The binder, a nanobody, covers a stretch of strands and the neighbouring helix on a DUF3892 domain-containing protein from Cellulomonas, using its CDR2 and CDR3 loops. All structures and outcomes here are computed, not measured.

Target: MSIRITHIRLSDGIRDHEHITDVRWTSREDHGEGVSSSAAVVKWIDKEGGRAFVGSNGTEQRVTTVHPAFGTAHLRTCADGSWTDNLLALDEF

Starting binder: QVQLQESGGGLVQAGGSLRLSCAASGRTFIGNVSGWFRKAPGKEREFVAAITESSGTAYYADSVKGRFAFSRDNAKNTVYLQMNSLKPEDTAVYYCVAQEFFFAKIGNEGSWDYWGQGTQVTVSS

Co-folded model of the target and the binder:
């Protein structure tokens, strides 16, 4: 199963990766919609080999997990080995 | 095993309010998402609302958005659905649901592991 993240929720109105608390997504296989916490998606990617993306065929970027030494594990997009900020460009829900 | 017990259903006039409760029996709520589905006569079960464990991020079906408020009380191991401005078309059996693991698909009742027995809500015109 793989998902496309379409919307984010932010804590305290702060637009950065550690403040993304929840995501809304669609399944890329059957188009079913869901809502999950960022922590649940991090765990799914790390432990189940889950695949998450932002964008569509021409601009799709893979979502990765970030585990800082101090602070909250979180999600970021990545392209060509570098982190990108496409999650932060998504609409809020 | 988790058991979900709904309460707070009943008969109410249109425009009125009800508060549904759902308590998990003897254990902390399991899973990342708690939710509500409803079944009206002659209709398929439909998604009403979901809330994640990250506290206070509720997602609503368009038909109830702005009228229903879903909340979680971890100290009481209970979730609540405050239903305001009720309409006759809200008449249904309301089911509390929970997902123990990663993802529940909002439109897919089969993706939810735990179901209560349901509580009847009847809205008279």
């Amino acid at each position: 199963m793989s998902i496309r993240i379409t919307h984010i929720r932010l804590s305290d109105g702060i637009r950065d990766h550690e403040h993304i608390t929840d995501v809304r997504w669609t399944s890329r296989e059957d188009h079913g919609e869901g809502v999950s916490s960022s922590a649940a998606v991090v765990k799914w990617i790390d432990k189940e080999g889950g695949r998450a993306f932002v964008g569509s065929n021409g601009t799709e970027q893979r979502v990765t997990t970030v585990h800082p030494a101090f602070g909250t594990a979180h999600l970021r997009t990545c392209a060509d080995g570098s982190w990108t900020d496409n999650l932060l460009a998504l609409d809020e829900f | 095993q988790v058991q979900l017990q709904e309460s707070g259903g009943g008969l109410v006039q249109a425009g009125g309010s009800l508060r549904l409760s759902c308590a998990a029996s003897g254990r902390t709520f399991i899973g990342n998402v708690s939710g509500w589905f409803r079944k009206a006569p002659g209709k398929e079960r439909e998604f009403v609302a979901a809330i994640t464990e990250s506290s206070g991020t509720a997602y609503y079906a368009d038909s109830v958005k702005g009228r229903f408020a879903f909340s979680r009380d971890n100290a009481k191991n209970t979730v609540y659905l405050q239903m305001n401005s009720l309409k006759p078309e809200d008449t249904a059996v309301y089911y509390c649901v929970a997902q123990e693991f990663f993802f529940a698909k909002i439109g897919n009742e089969g993706s939810w592991d735990y179901w209560g027995q349901g509580t009847q809500v009847t809205v008279s015109s």

Numbering is sequential along each chain, not by an antibody scheme. Target residues are marked as such; all others are the binder's.

## Variant 1

E53 hydrogen-bonds to target S37, F102 rests against target W44 and E48, and K105 forms a salt bridge with target D30. Would E53→W + F102→Y + K105→Q bind more weakly than the start, or more strongly?

Prediction: Far more weakly, most likely. No reliable bound arrangement emerges. Losing polar contacts may contribute, but no single swap can be blamed.

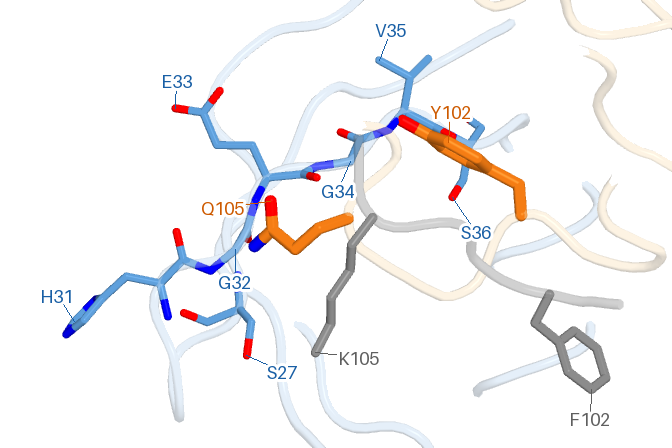
K105→Q and F102→Y overlaid on the earlier pose near target S27 and H31–S36, with old side chains gray, new ones orange and target residues blue. Dashes in these pictures mark polar contacts in a single prediction; the discussion ignores those that don't recur across predictions.

## Variant 2

S54 hydrogen-bonds to target D22, F103 sits in a hydrophobic patch around target I3, W25 and W44, and A104 grazes target W25. Does S54→L + F103→I + A104→K make a better or worse binder?

Prediction: A much worse binder, with no dependable placement. Leucine cannot supply serine's side-chain hydrogen bond, and lysine may crowd the patch.

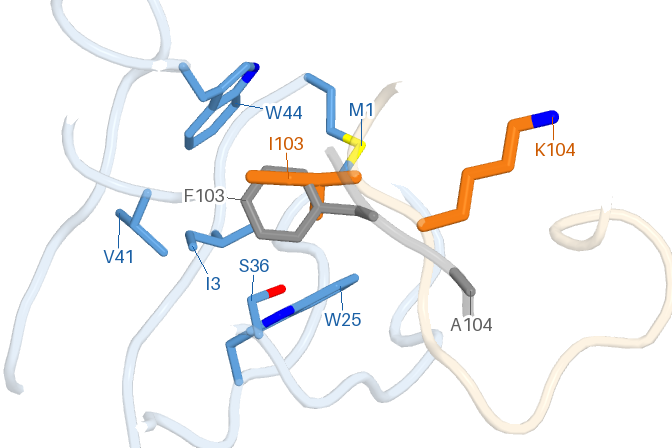
F103→I and A104→K overlaid on the earlier pose near target I3, W25 and W44.

## Variant 3

E53 bonds to target S37, while I106 pairs backbones with target E33 and touches target G34. Does E53→W + I106→L gain affinity?

Prediction: No, expected affinity drops sharply, and the pose is uncertain. Leucine could keep a backbone bond, so the bulky tryptophan seems the likelier cause.

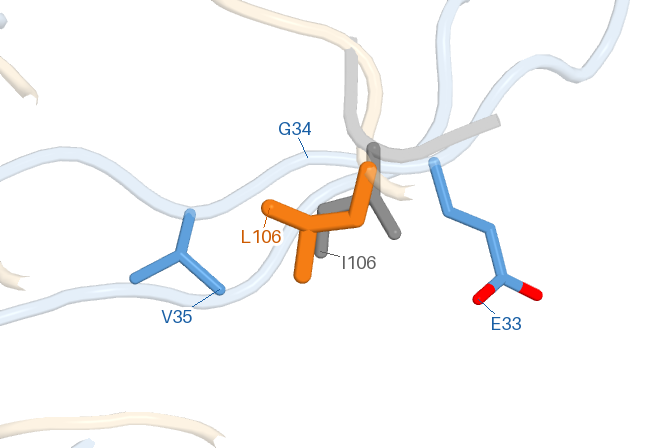
I106→L beside target E33, G34 and V35.

## Variant 4

T57 touches target R9, while F102 and F103 both meet target W44. Is T57→S + F102→Y + F103→L better, worse or equivalent?

Prediction: Better, and it becomes the running best. S57 hydrogen-bonds to target D22, Y102 adds contact with target K43, and L103 keeps target I3, W25 and W44. Tyrosine's hydroxyl may suit the helix's charged surface, though the swaps share the credit.

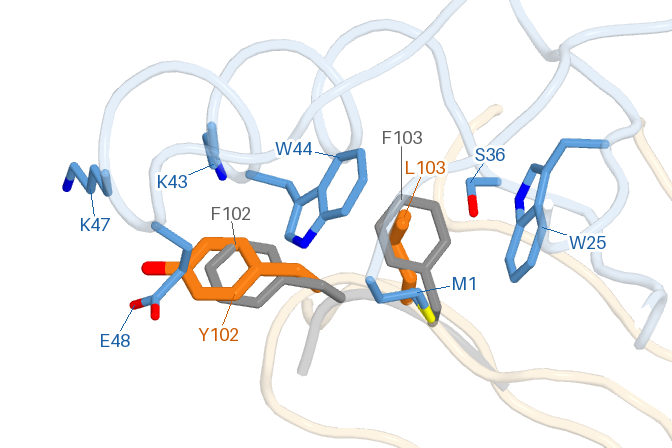
F103→L and F102→Y near target W25, K43, W44 and E48.

## Variant 5

A58's backbone bonds to target R9, K105 pairs with target D30, and E109 has no lasting target contact. Would A58→T + K105→Q + E109→P bind any differently from the running best?

Prediction: No, modelled binding is essentially unchanged, and the swaps are not kept. T58 retains the backbone bond and Q105 hydrogen-bonds to target D30. E53 loses its bond to target S37, perhaps offset by new bonds to target R9, D22 and K43.

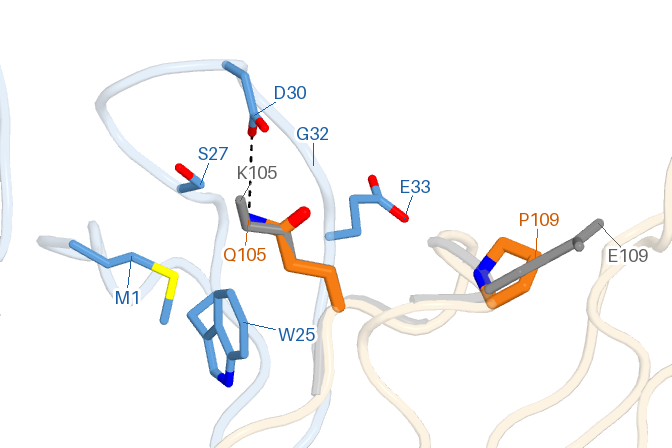
K105→Q and E109→P, shown with target W25, D30 and G32.

## Variant 6

A50 grazes target V35, Y59 lies against target R24, and K105 pairs with target D30. Would A50→W + Y59→F + K105→I bind more weakly or more strongly?

Prediction: Far more weakly, most likely, with no trustworthy pose. Tryptophan may not fit in alanine's place, and isoleucine offers target D30 no polar partner.

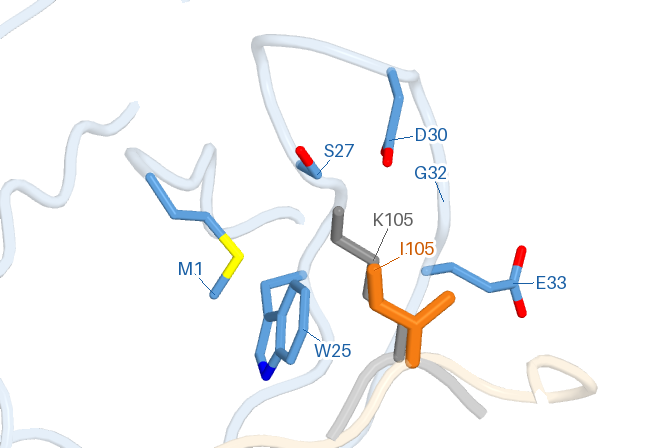
K105→I near target W25, D30 and G32.

## Variant 7

E53 bonds to target S37, and L103 nestles among target I3, W25 and W44. Does E53→S + L103→I improve the binder or worsen it?

Prediction: It worsens greatly, and its placement is unresolved. Serine may be too short to reach, while isoleucine's branch near the backbone may fit the patch poorly.

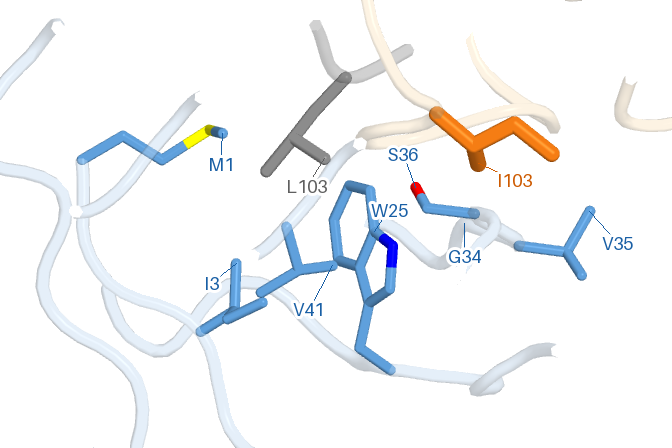
L103→I overlaid on the earlier pose near target I3, W25 and V41.

## Variant 8

T52 hydrogen-bonds to target D22 and touches target V35 and S36; L103 and K105 both contact target W25. Does T52→R + L103→F + K105→Q raise affinity?

Prediction: No, computed affinity falls steeply, leaving no reliable pose. F103 and Q105 are tolerated in earlier designs, which suggests that arginine is too large for position 52.

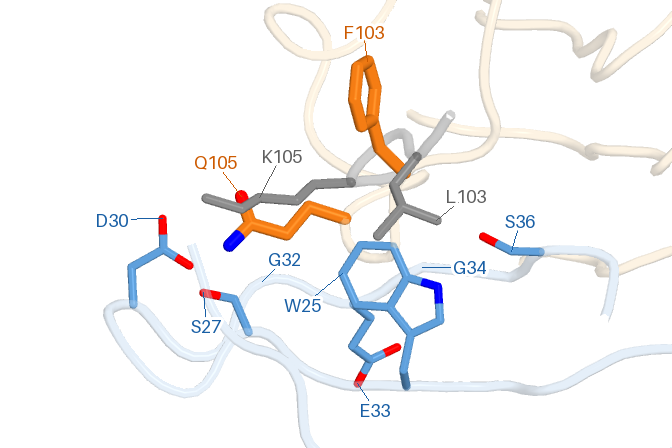
L103→F and K105→Q overlaid on the earlier pose near target W25, D30 and S36.

## Variant 9

E53 bonds to target S37, and L103 occupies the hydrophobic patch. Is E53→Q + L103→I better, worse or equivalent?

Prediction: Much worse, with no settled pose to explain why. Glutamate's charge may matter, or leucine's shape, or both.

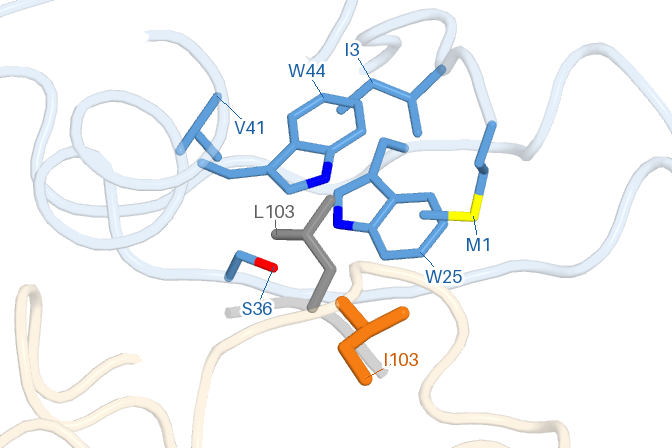
L103→I overlaid on the earlier pose near target I3, W25 and W44.

## Variant 10

A104 skims target W25 and E33–V35, and G107 only brushes target E33. Would A104→V + G107→Y change binding?

Prediction: Yes, modelled binding is far stronger, making this the running best. V104 still makes only light contact, while Y107 lies against target E33. Elsewhere, Y59 hydrogen-bonds to target R24 and touches target F93, and Y102 reaches target A40. The larger side chains may steady CDR3 and add contact surface, though neither is tested alone.

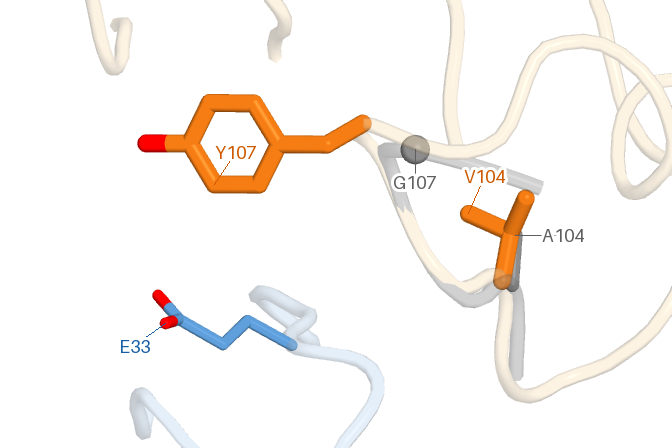
A104→V and G107→Y with target E33.

## Variant 11

T52 hydrogen-bonds to target D22, and K105 pairs with target D30. Would T52→I + K105→Q bind more weakly than the running best, or more strongly?

Prediction: Far more weakly, most likely. Q105 still bonds to target D30, but I52 hardly meets the target, and S54, A58 and Y59 lose their bonds to target D22, R9 and R24. Threonine's hydroxyl, which isoleucine lacks, probably helps anchor CDR2.

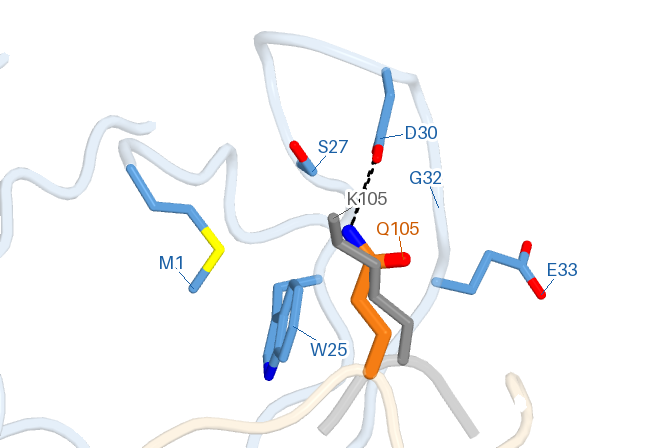
K105→Q near target W25, D30 and G32.

## Variant 12

T52, E53 and the backbone of A58 bond to target D22, S37 and R9, respectively. Does T52→I + E53→W + A58→T make a better or worse binder?

Prediction: A much worse binder. Those bonds disappear, S54 loses its bond to target D22, and Y59 leaves target R24. CDR2 seems to loosen from the strands.

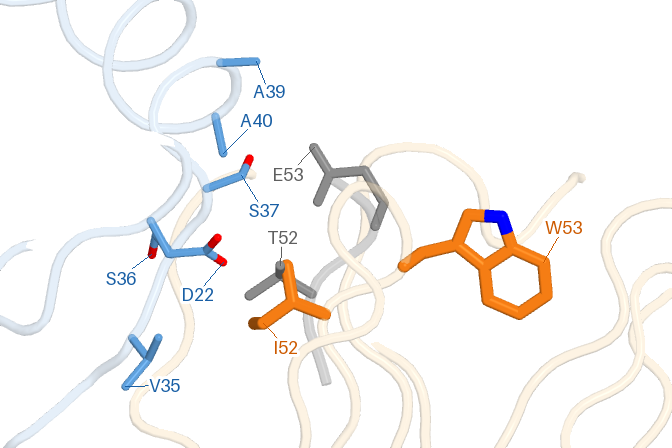
T52→I and E53→W near target D22, V35 and S37.

## Variant 13

T52 bonds to target D22, and E53 to target S37. Is T52→I + E53→W a gain in affinity?

Prediction: No, expected affinity is far lower. I52 still touches target V35 and S36, but W53 finds no stable partner, and positions 52 and 54 no longer bond to target D22. Nonpolar contact apparently cannot replace this polar network.

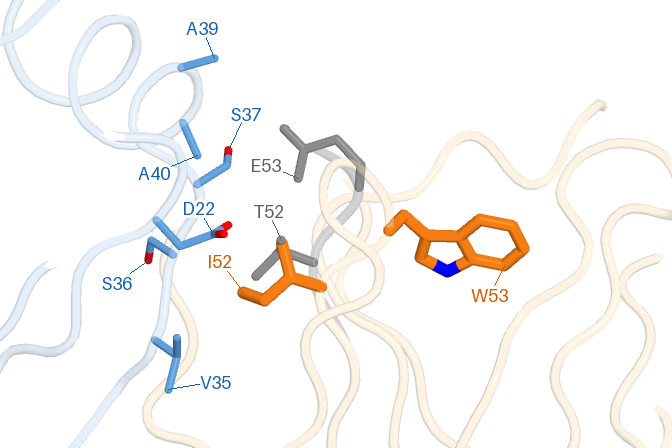
T52→I and E53→W with target D22 and V35–S37.

## Variant 14

E53 bonds to target S37, S54 to target T21 and D22, and K105 pairs with target D30. Is E53→W + S54→G + K105→Q better, worse or equivalent?

Prediction: Far worse. W53 makes no lasting contact, and G54, lacking a hydroxyl, only grazes target D22. Bonds from Q105 to target D30 and from S55's backbone to target D22 seem unable to compensate.

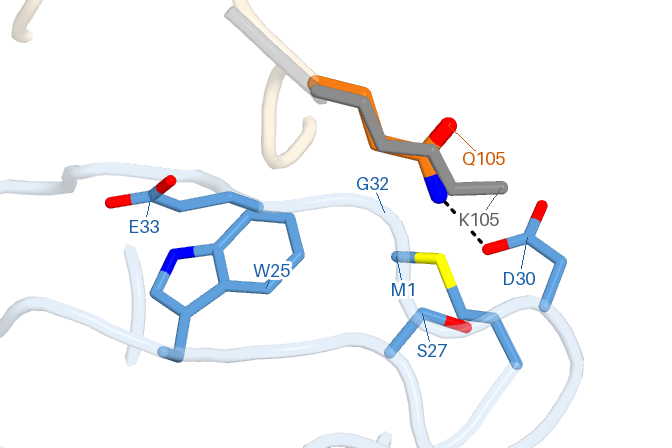
K105→Q beside target W25, S27 and D30.

## Variant 15

E53 bonds to target S37, and A58's backbone to target R9. Would E53→W + A58→T bind any differently?

Prediction: Yes, modelled binding is much weaker. Neither new residue holds steady contact with the target. Since T58 keeps its bond in variant 5, tryptophan is the likelier disruption.

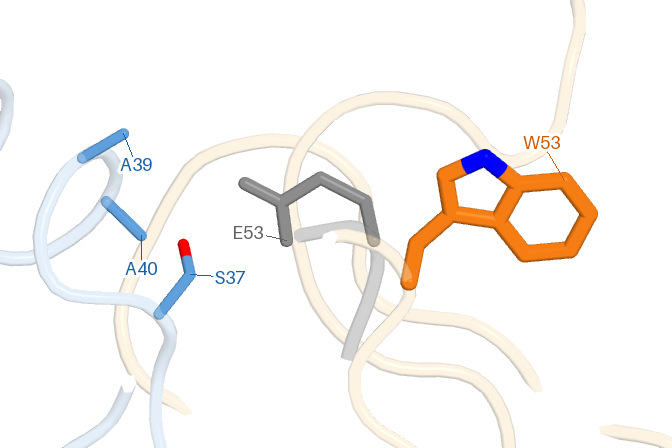
E53→W near target S37, A39 and A40.

## Variant 16

T52, E53 and K105 make polar contacts with target D22, S37 and D30, respectively. Would T52→I + E53→W + K105→Q bind more weakly or more strongly?

Prediction: Far more weakly, most likely. I52 rests on the strands without a hydrogen bond, W53 stays unengaged, and Q105 bonds to target D30. S54 loses its bond to target D22 and Y102 leaves target A40 and K43, suggesting that disturbing CDR2 also unsettles CDR3.

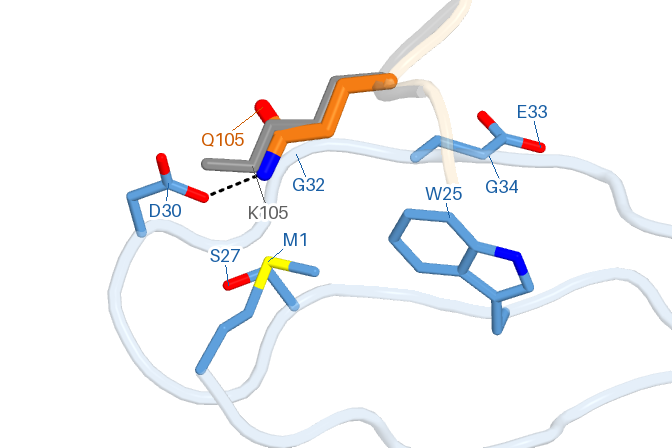
K105→Q with target W25, D30 and G32–G34.

## What this target wants

The best design is variant 10, predicted to bind far better than the start. It carries T57→S + F102→Y + F103→L + A104→V + G107→Y.

Final binder: QVQLQESGGGLVQAGGSLRLSCAASGRTFIGNVSGWFRKAPGKEREFVAAITESSGSAYYADSVKGRFAFSRDNAKNTVYLQMNSLKPEDTAVYYCVAQEFYLVKIYNEGSWDYWGQGTQVTVSS

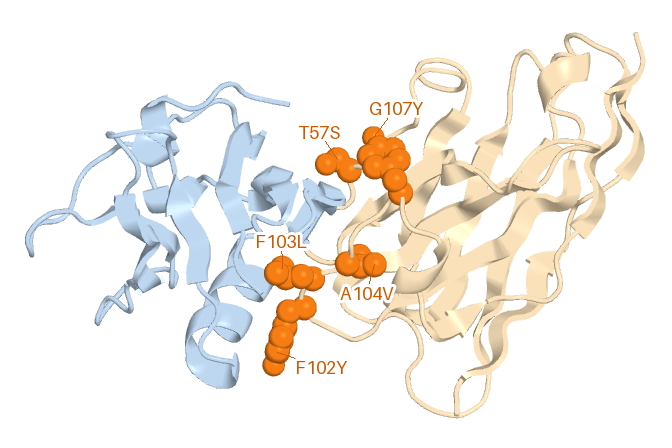
The final complex, with the target pale blue, the binder pale orange and side chains changed from the start as orange spheres.

The predictions favor a polar CDR2: small hydroxyl-bearing T52 and S54 for target D22, E53 for target S37, S57 and A58's backbone for target R9, and Y59 for target R24.

In CDR3 they favor aromatic Y102 against the helix, hydrophobic L103 among target I3, W25 and W44, and K105 opposite target D30, where glutamine also appears tolerable. I106 pairs backbones with target E33, and V104 and Y107 help as a pair.

They argue against isoleucine or arginine at 52, tryptophan at 53, removing the hydroxyl at 54, and isoleucine at 103. Each of these appears only alongside other swaps, so the individual warnings remain inferences.